Tuning a nanobody against a TusA family sulfurtransferase

The target is a sulfurtransferase TusA family protein, or possibly one domain of it: MEKINCLGEICPIPIIHLQKQIHKIQNGEVIMIITDHSCTLSSIKDFCKKHTFSYQSEEVITGVWEIEVYKTL

The starting binder is this nanobody (VHH): EVQLVESGGGLVQAGGSLRLSCAASGFISDDNDSYWYRQAPGKEREWVAAILDDGYTMYADSVKGRFTISRDNSKNTVYLQMNSLKPEDTAVYYCNVVENLGVYRKNSYWGQGTQVTVSS

The two are predicted to dock like this:
Amino acid sequence: MEKINCLGEICPIPIIHLQKQIHKIQNGEVIMIITDHSCTLSSIKDFCKKHTFSYQSEEVITGVWEIEVYKTL
Amino acid sequence: EVQLVESGGGLVQAGGSLRLSCAASGFISDDNDSYWYRQAPGKEREWVAAILDDGYTMYADSVKGRFTISRDNSKNTVYLQMNSLKPEDTAVYYCNVVENLGVYRKNSYWGQGTQVTVSS
Repeated sequence: MEKINCLGEICPIPIIHLQKQIHKIQNGEVIMIITDHSCTLSSIKDFCKKHTFSYQSEEVITGVWEIEVYKTL
Repeated sequence: EVQLVESGGGLVQAGGSLRLSCAASGFISDDNDSYWYRQAPGKEREWVAAILDDGYTMYADSVKGRFTISRDNSKNTVYLQMNSLKPEDTAVYYCNVVENLGVYRKNSYWGQGTQVTVSS
């Protein structure tokens, strides 16, 4: 699982990284985004809807989310 | 410590061009992501352009086709070529350089900004 460190990054920076990874996600790879900005959660939701991807998020400590993005089966 | 200095801003008429530079005053790893942002008076800072560590580039829709980001790692400098400037491009432009040091660790550097003013 590839992890992309987006701590301190504002929208839309995490989406830029996901855009670069679309081919890997379509091939069944899981990409993890690590963020401390709540707007990233909404942006990832919209990104997943657009590309028919799924996501799973966990607030691993207060204000920090780990978000797995993967191809919907 | 690393400091980023933007330059190349100024006053230009609509339709004109400017080239912004962002030079680092210390060592930054070639594995950096670099960004340009801008902030107009009374507005939130917005992302303009990105160049990732592998050279992947992306632009905000409002500047796509007019602005070009580039990087010269031998000079520790990031550039923003701005063509076909509009009054709406008037803002303070900031560069941001990010070194990724691990899963939860990074250095993020910001410049002080350079003013771009586009007159009609």

The site includes a helical face (Pro12, Ile13, Ile16, His17, Gln19, Lys20), strand residues (Lys3, Asn5, Ile34, Glu66) and loop residues (Cys6, Leu7, Glu9, Ile10). The nanobody meets the helix with CDR1, CDR2 and its framework, while CDR3 runs along the strands and loop. Numbering is sequential along each chain and follows no antibody scheme. All structures and outcomes here are computed, and none has been tested experimentally. Each round makes swaps in the incumbent, the best design so far, and is compared with it.

Round 1, D54N+Y104G, is predicted to impair binding severely. In the starting binder, CDR2's Asp54 forms a salt bridge with target Lys20, and CDR3's Tyr104 rests against target Leu7 and Ile34 while hydrogen bonding to Glu66. The swaps remove a charge and a whole ring. The variant has no reliable docking position, and either loss could be responsible.

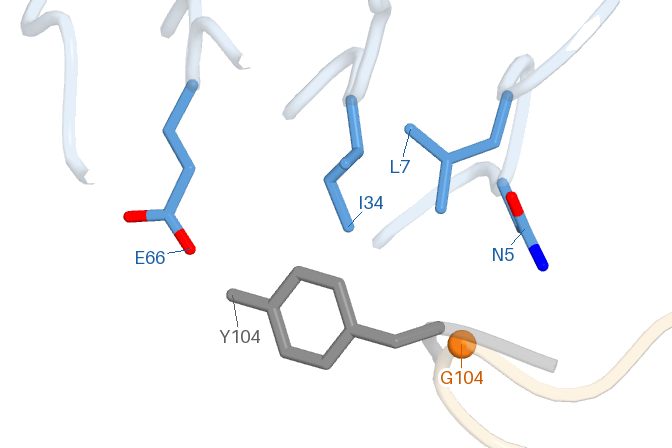
Y104G laid onto the earlier design's pose, with the old side chain in gray, the new residue in orange, and target Asn5, Leu7, Ile34 and Glu66 in blue. In every panel, a dashed line is a polar contact in that particular model; the description keeps to bonds found in a majority of the models.

Round 2 brings Y56F+V103S, and predicted binding is improved. In CDR2, Phe56 keeps tyrosine's contact with target Lys20 and adds Gln19. In CDR3, Val103 lay against target Lys3 and made a backbone hydrogen bond to Asn5, whereas serine only grazes that area. Binder Asp53 also gains a salt bridge to Lys20. The helix contacts may explain the gain, though neither swap is isolated. Both carry forward.

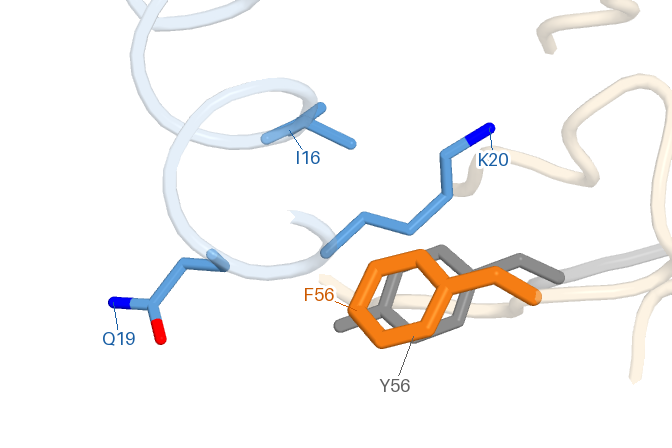
Y56F with target Ile16, Gln19 and Lys20.

With D54K+V98Y in round 3, predicted binding is reduced. Binder position 54 turns positive beside its former partner, target Lys20, and Val98, a CDR3 residue that just brushes target Glu9, becomes much bulkier. Repulsion or crowding is plausible, but the modelled complex is too uncertain to say.

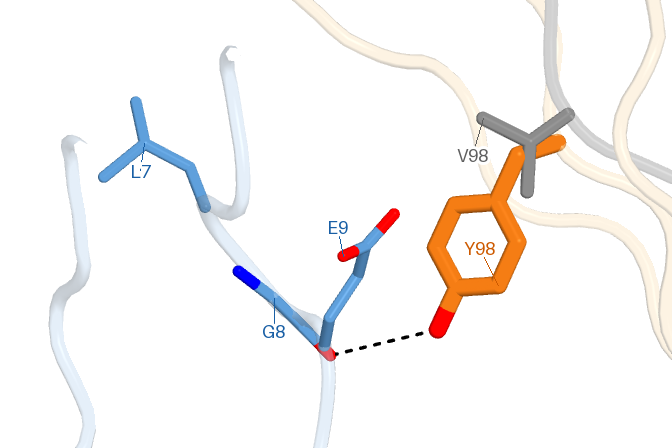
V98Y with target Leu7, Gly8 and Glu9.

Round 4, D33Q+D54S, is predicted to impair binding heavily. Asp33 in CDR1 has only a glancing contact with target His17, while Asp54 pairs with Lys20. Two negative charges go at once and no dependable pose emerges, so the cause stays open.

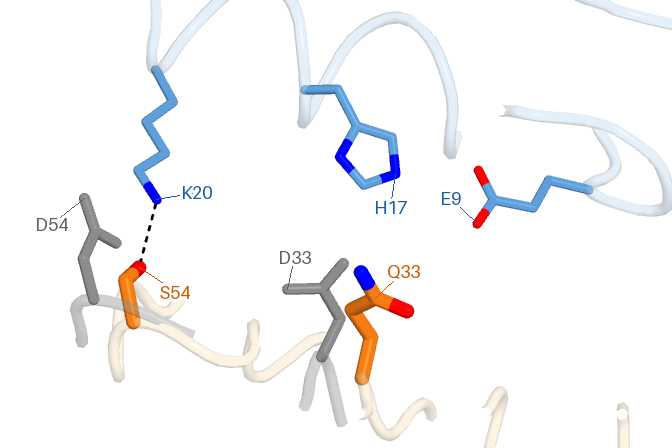
D54S and D33Q with target Glu9, His17 and Lys20.

Round 5, F56Y+M58A, is predicted to improve binding. Binder position 56 returns to tyrosine, keeping target Lys20 but losing Gln19. Nearby in CDR2, Ala58 retains methionine's contact with Ile16 and also gives up Gln19. These lost contacts do not explain the gain, although a small residue at 58 might let the loop settle more easily. The incumbent now carries M58A+V103S.

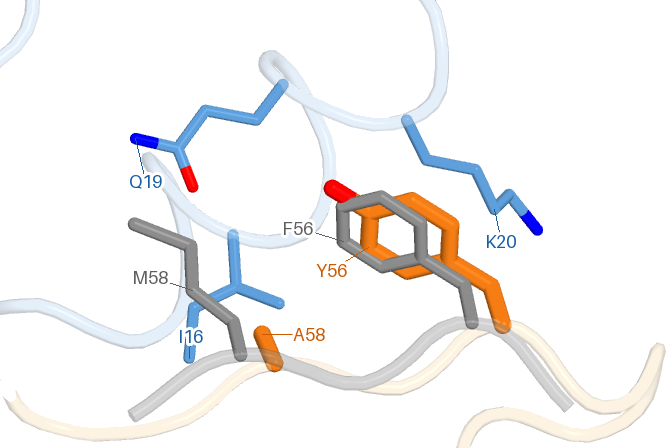
F56Y and M58A with target Ile16, Gln19 and Lys20.

After A50I+Y104H in round 6, predicted binding is greatly reduced. Ala50 in CDR2 already touches target Ile16, so isoleucine may not have room. Histidine at 104 is shorter and more polar than tyrosine, and may serve target Leu7, Ile34 and Glu66 less well. Without a trustworthy pose, both remain guesses.

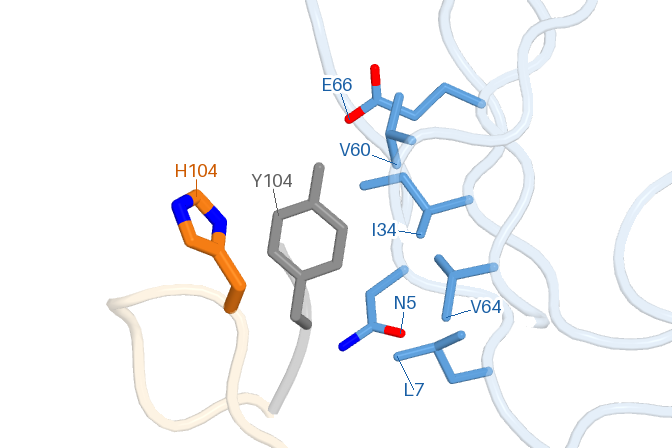
Y104H laid onto the earlier design's pose, with target Asn5, Leu7, Ile34, Val60, Val64 and Glu66.

Round 7 tries D53P+S103R, which is predicted to impair binding. Ser103 sits against target Lys3 in the incumbent. Arginine adds contact with Ile34, a backbone hydrogen bond to Asn5 and a salt bridge to Glu66, but puts positive charge close to Lys3. Pro53 loses aspartate's salt bridge to Lys20, and binder Asp54 no longer nestles against that lysine, although Asp33 gains a hydrogen bond to target His17. The repulsion and the looser CDR2 grip may outweigh the additions.

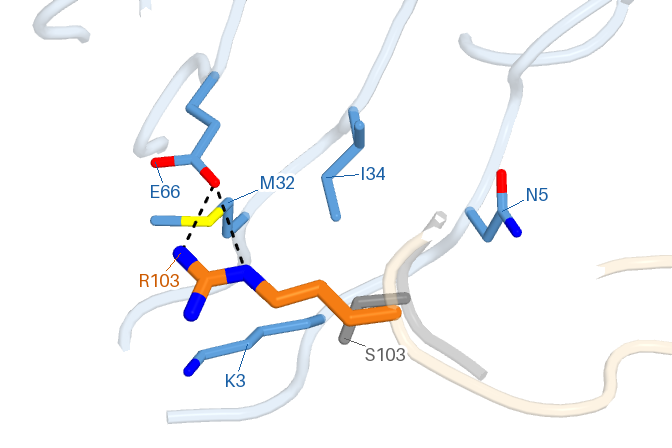
S103R with target Lys3, Asn5, Met32, Ile34 and Glu66.

Round 8 is N100Y alone, and predicted binding is improved. In CDR3, Asn100 hardly reaches target Asn5, whereas tyrosine lies against it, probably because a broad ring covers the amide better. Binder Tyr56 also picks up target Ile16. N100Y joins the incumbent.

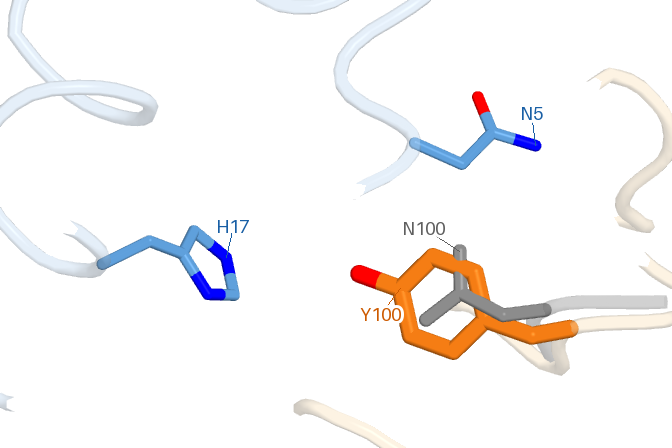
N100Y with target Asn5 and His17.

Y56E+S103V, in round 9, is predicted to impair binding drastically. Binder Tyr56 spans target Ile16, Gln19 and Lys20, and Ser103 contacts Lys3 and bonds through its backbone to Asn5. The variant cannot be placed with confidence. Since the starting design docks with Val103, the likelier problem is replacing a ring with a carboxylate beside hydrophobic Ile16, though this is not tested separately.

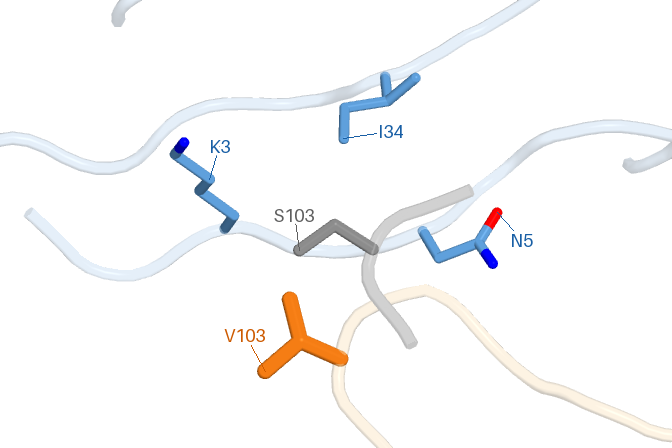
S103V with target Lys3, Asn5 and Ile34.

In round 10, Y56F+R105G+N107Y, predicted binding is reduced. Phe56 holds target Gln19 and Lys20 but lets go of Ile16. In CDR3, Gly105 keeps arginine's backbone hydrogen bond to target Asn5, while binder Gly102 loses its own. Position 107 makes no lasting contact as either residue. Glycine may loosen the loop, but the effects cannot be separated.

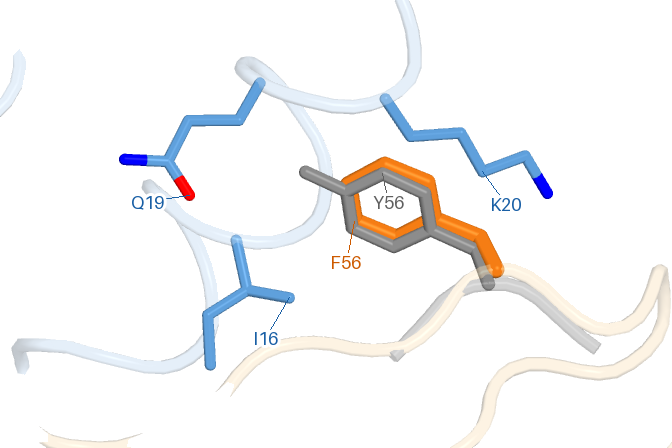
Y56F with target Ile16, Gln19 and Lys20.

Round 11, Y104K, is predicted to impair binding sharply. Lysine might seem a good partner for target Glu66, yet it loses tyrosine's contacts with that residue, Leu7 and Ile34, and merely skims Asn5. Binder Tyr100 and Gly102 also lose Asn5, and Ser103 loses Lys3. This single swap suggests that the ring at 104 anchors much of CDR3.

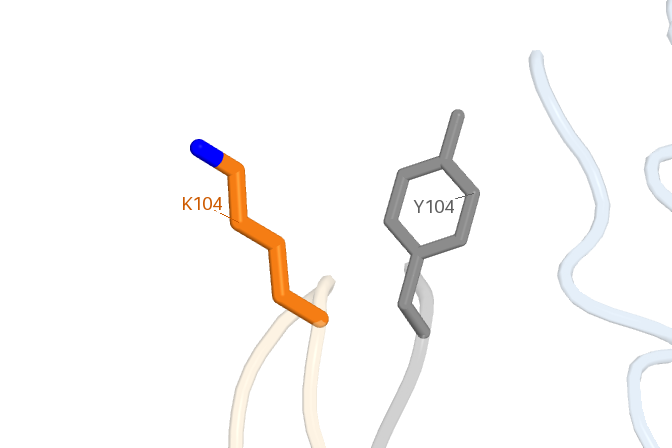
Y104K with the old binder laid onto the new pose, where no target residue is near enough to be drawn.

Round 12, Y56F+E99T+R105G, leaves predicted binding essentially unchanged. Phe56 again loses target Ile16, and CDR3 position 99 has no persistent contact before or after. Gly105 keeps its backbone bond to target Asn5, and binder Tyr104 gains one as Gly102 loses one. That exchange may explain the tie, and the arginine side chain appears dispensable here. The incumbent stays.

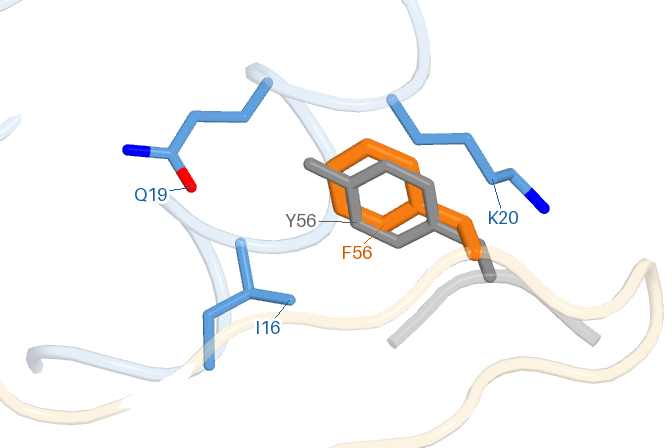
Y56F with target Ile16, Gln19 and Lys20.

With K106D in round 13, predicted binding is greatly reduced. Lys106 in CDR3 lies along target Asn5 and Leu7, hydrogen bonds to their backbone and forms a salt bridge with Glu9. Aspartate is shorter and would face Glu9 with a like charge, which probably explains why no convincing complex is found.

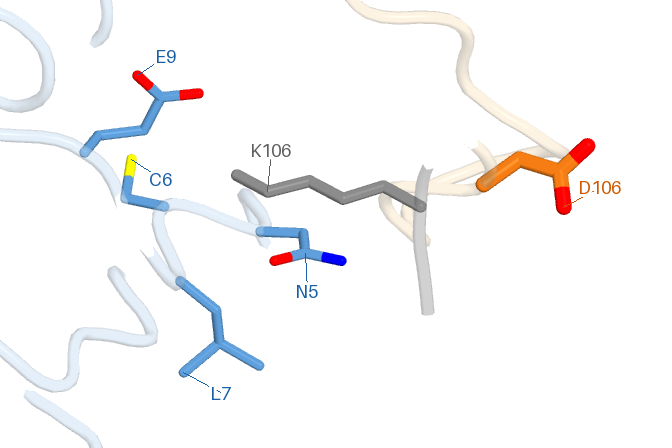
K106D laid onto the earlier design's pose, with target Asn5, Cys6, Leu7 and Glu9.

Round 14, S103D+Y104N+R105Y, is predicted to impair binding by a wide margin. Binder positions 103 and 105 lose their backbone bonds to target Asn5 and disengage. Asn104 trades tyrosine's Leu7, Ile34 and Glu66 contacts for a backbone bond to Asn5, which binder Tyr100 and Gly102 now miss. The pattern resembles Y104K, though the other swaps may contribute.

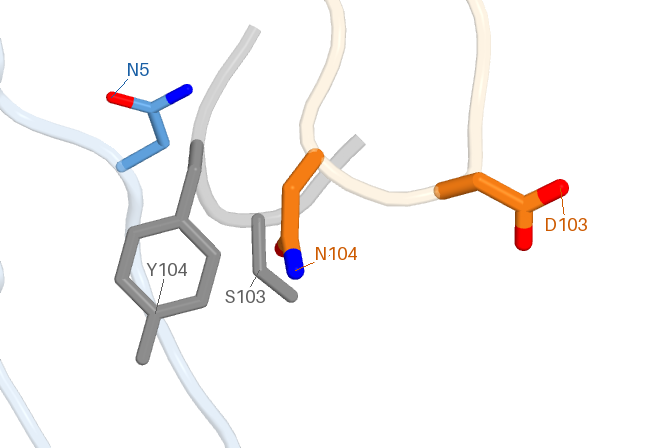
Y104N and S103D with target Asn5, the old binder laid onto the new pose.

For round 15, D54G+Y56F+E99T, predicted binding is improved. Gly54 gives up aspartate's hold on target Lys20, and binder Asp53 switches from a salt bridge to a backbone hydrogen bond with that lysine. Phe56 covers Ile16, Gln19 and Lys20, as tyrosine did, and Thr99 stays off the target. Glycine may allow a CDR2 turn that asparagine, lysine and serine do not, but no swap is isolated. The Asp54 salt bridge is evidently not required in this setting. All three swaps carry forward.

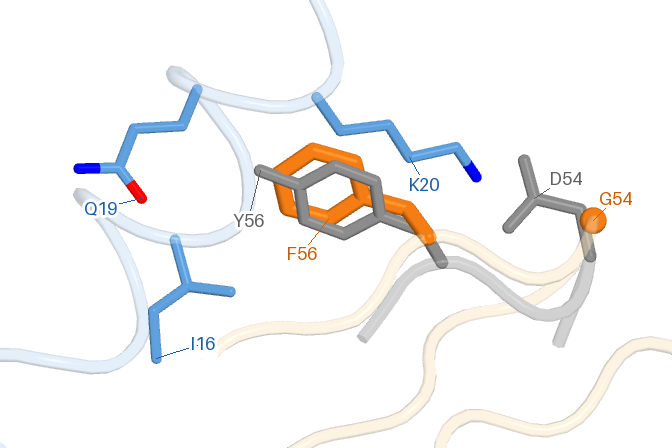
Y56F and D54G with target Ile16, Gln19 and Lys20.

Round 16, Y100F+S103H, is predicted to impair binding. Binder Phe100 still meets target Asn5, and His103 keeps serine's Lys3 contact and backbone bond to Asn5. The contacts do not account for the decline, which could involve the missing hydroxyl at 100 or the bulk at 103.

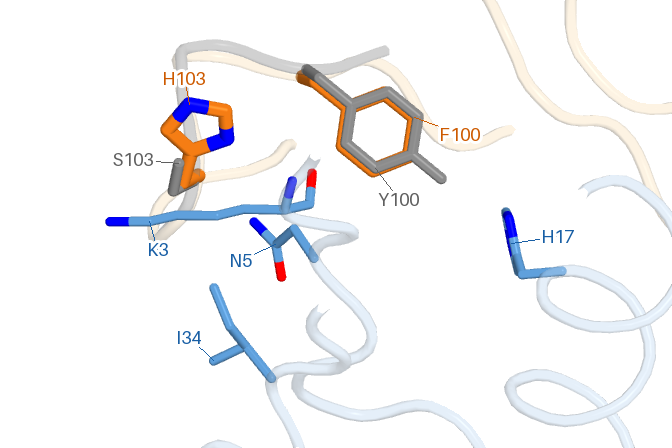
S103H and Y100F with target Lys3, Asn5, His17 and Ile34.

The best design is the one from round 15, carrying D54G+Y56F+M58A+E99T+N100Y+V103S. Its modelled interface is confident, and its predicted binding is much improved over the start: EVQLVESGGGLVQAGGSLRLSCAASGFISDDNDSYWYRQAPGKEREWVAAILDGGFTAYADSVKGRFTISRDNSKNTVYLQMNSLKPEDTAVYYCNVVTYLGSYRKNSYWGQGTQVTVSS

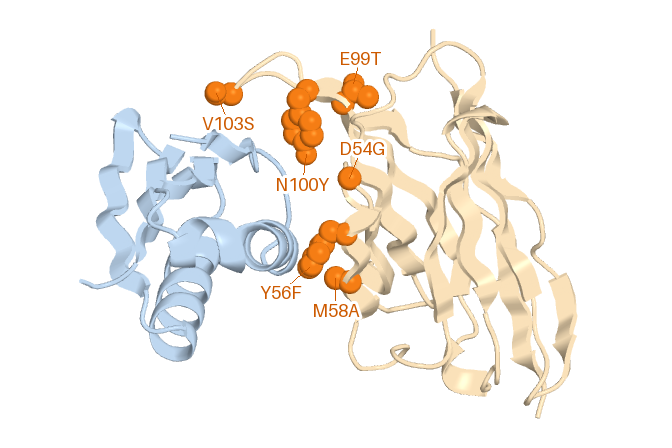
The final complex, with the target in pale blue, the binder in pale orange and side chains that differ from the start as orange spheres.

Across the target's strands and loop, the predictions favor Tyr104 to cover Leu7 and Ile34 and reach Glu66, and a long, positive Lys106 to meet Glu9 and the nearby backbone. They also favor Tyr100 against target Asn5, with backbone hydrogen bonds to it from binder positions 103 and 105. A small serine at 103 appears in the best design, although its own effect is never isolated.

On the helix, the predictions favor tyrosine or phenylalanine at binder position 56 over target Ile16, Gln19 and Lys20, with small alanines at 50 and 58 beside Ile16. Glycine works at 54 in the final combination, where Asp53 bonds to Lys20 through the backbone. Binder Tyr35, Tyr37, Trp47 and Leu52 cover target Ile10, Pro12, Ile13, Ile16 and His17 between them, but are never varied.

The predictions argue most clearly against replacing Tyr104, as every tested replacement accompanies a large decline, and against negative charge at 106. On weaker evidence from combined swaps, they disfavor an acid at 56, extra bulk at 50, and positive charge facing target Lys3 or Lys20.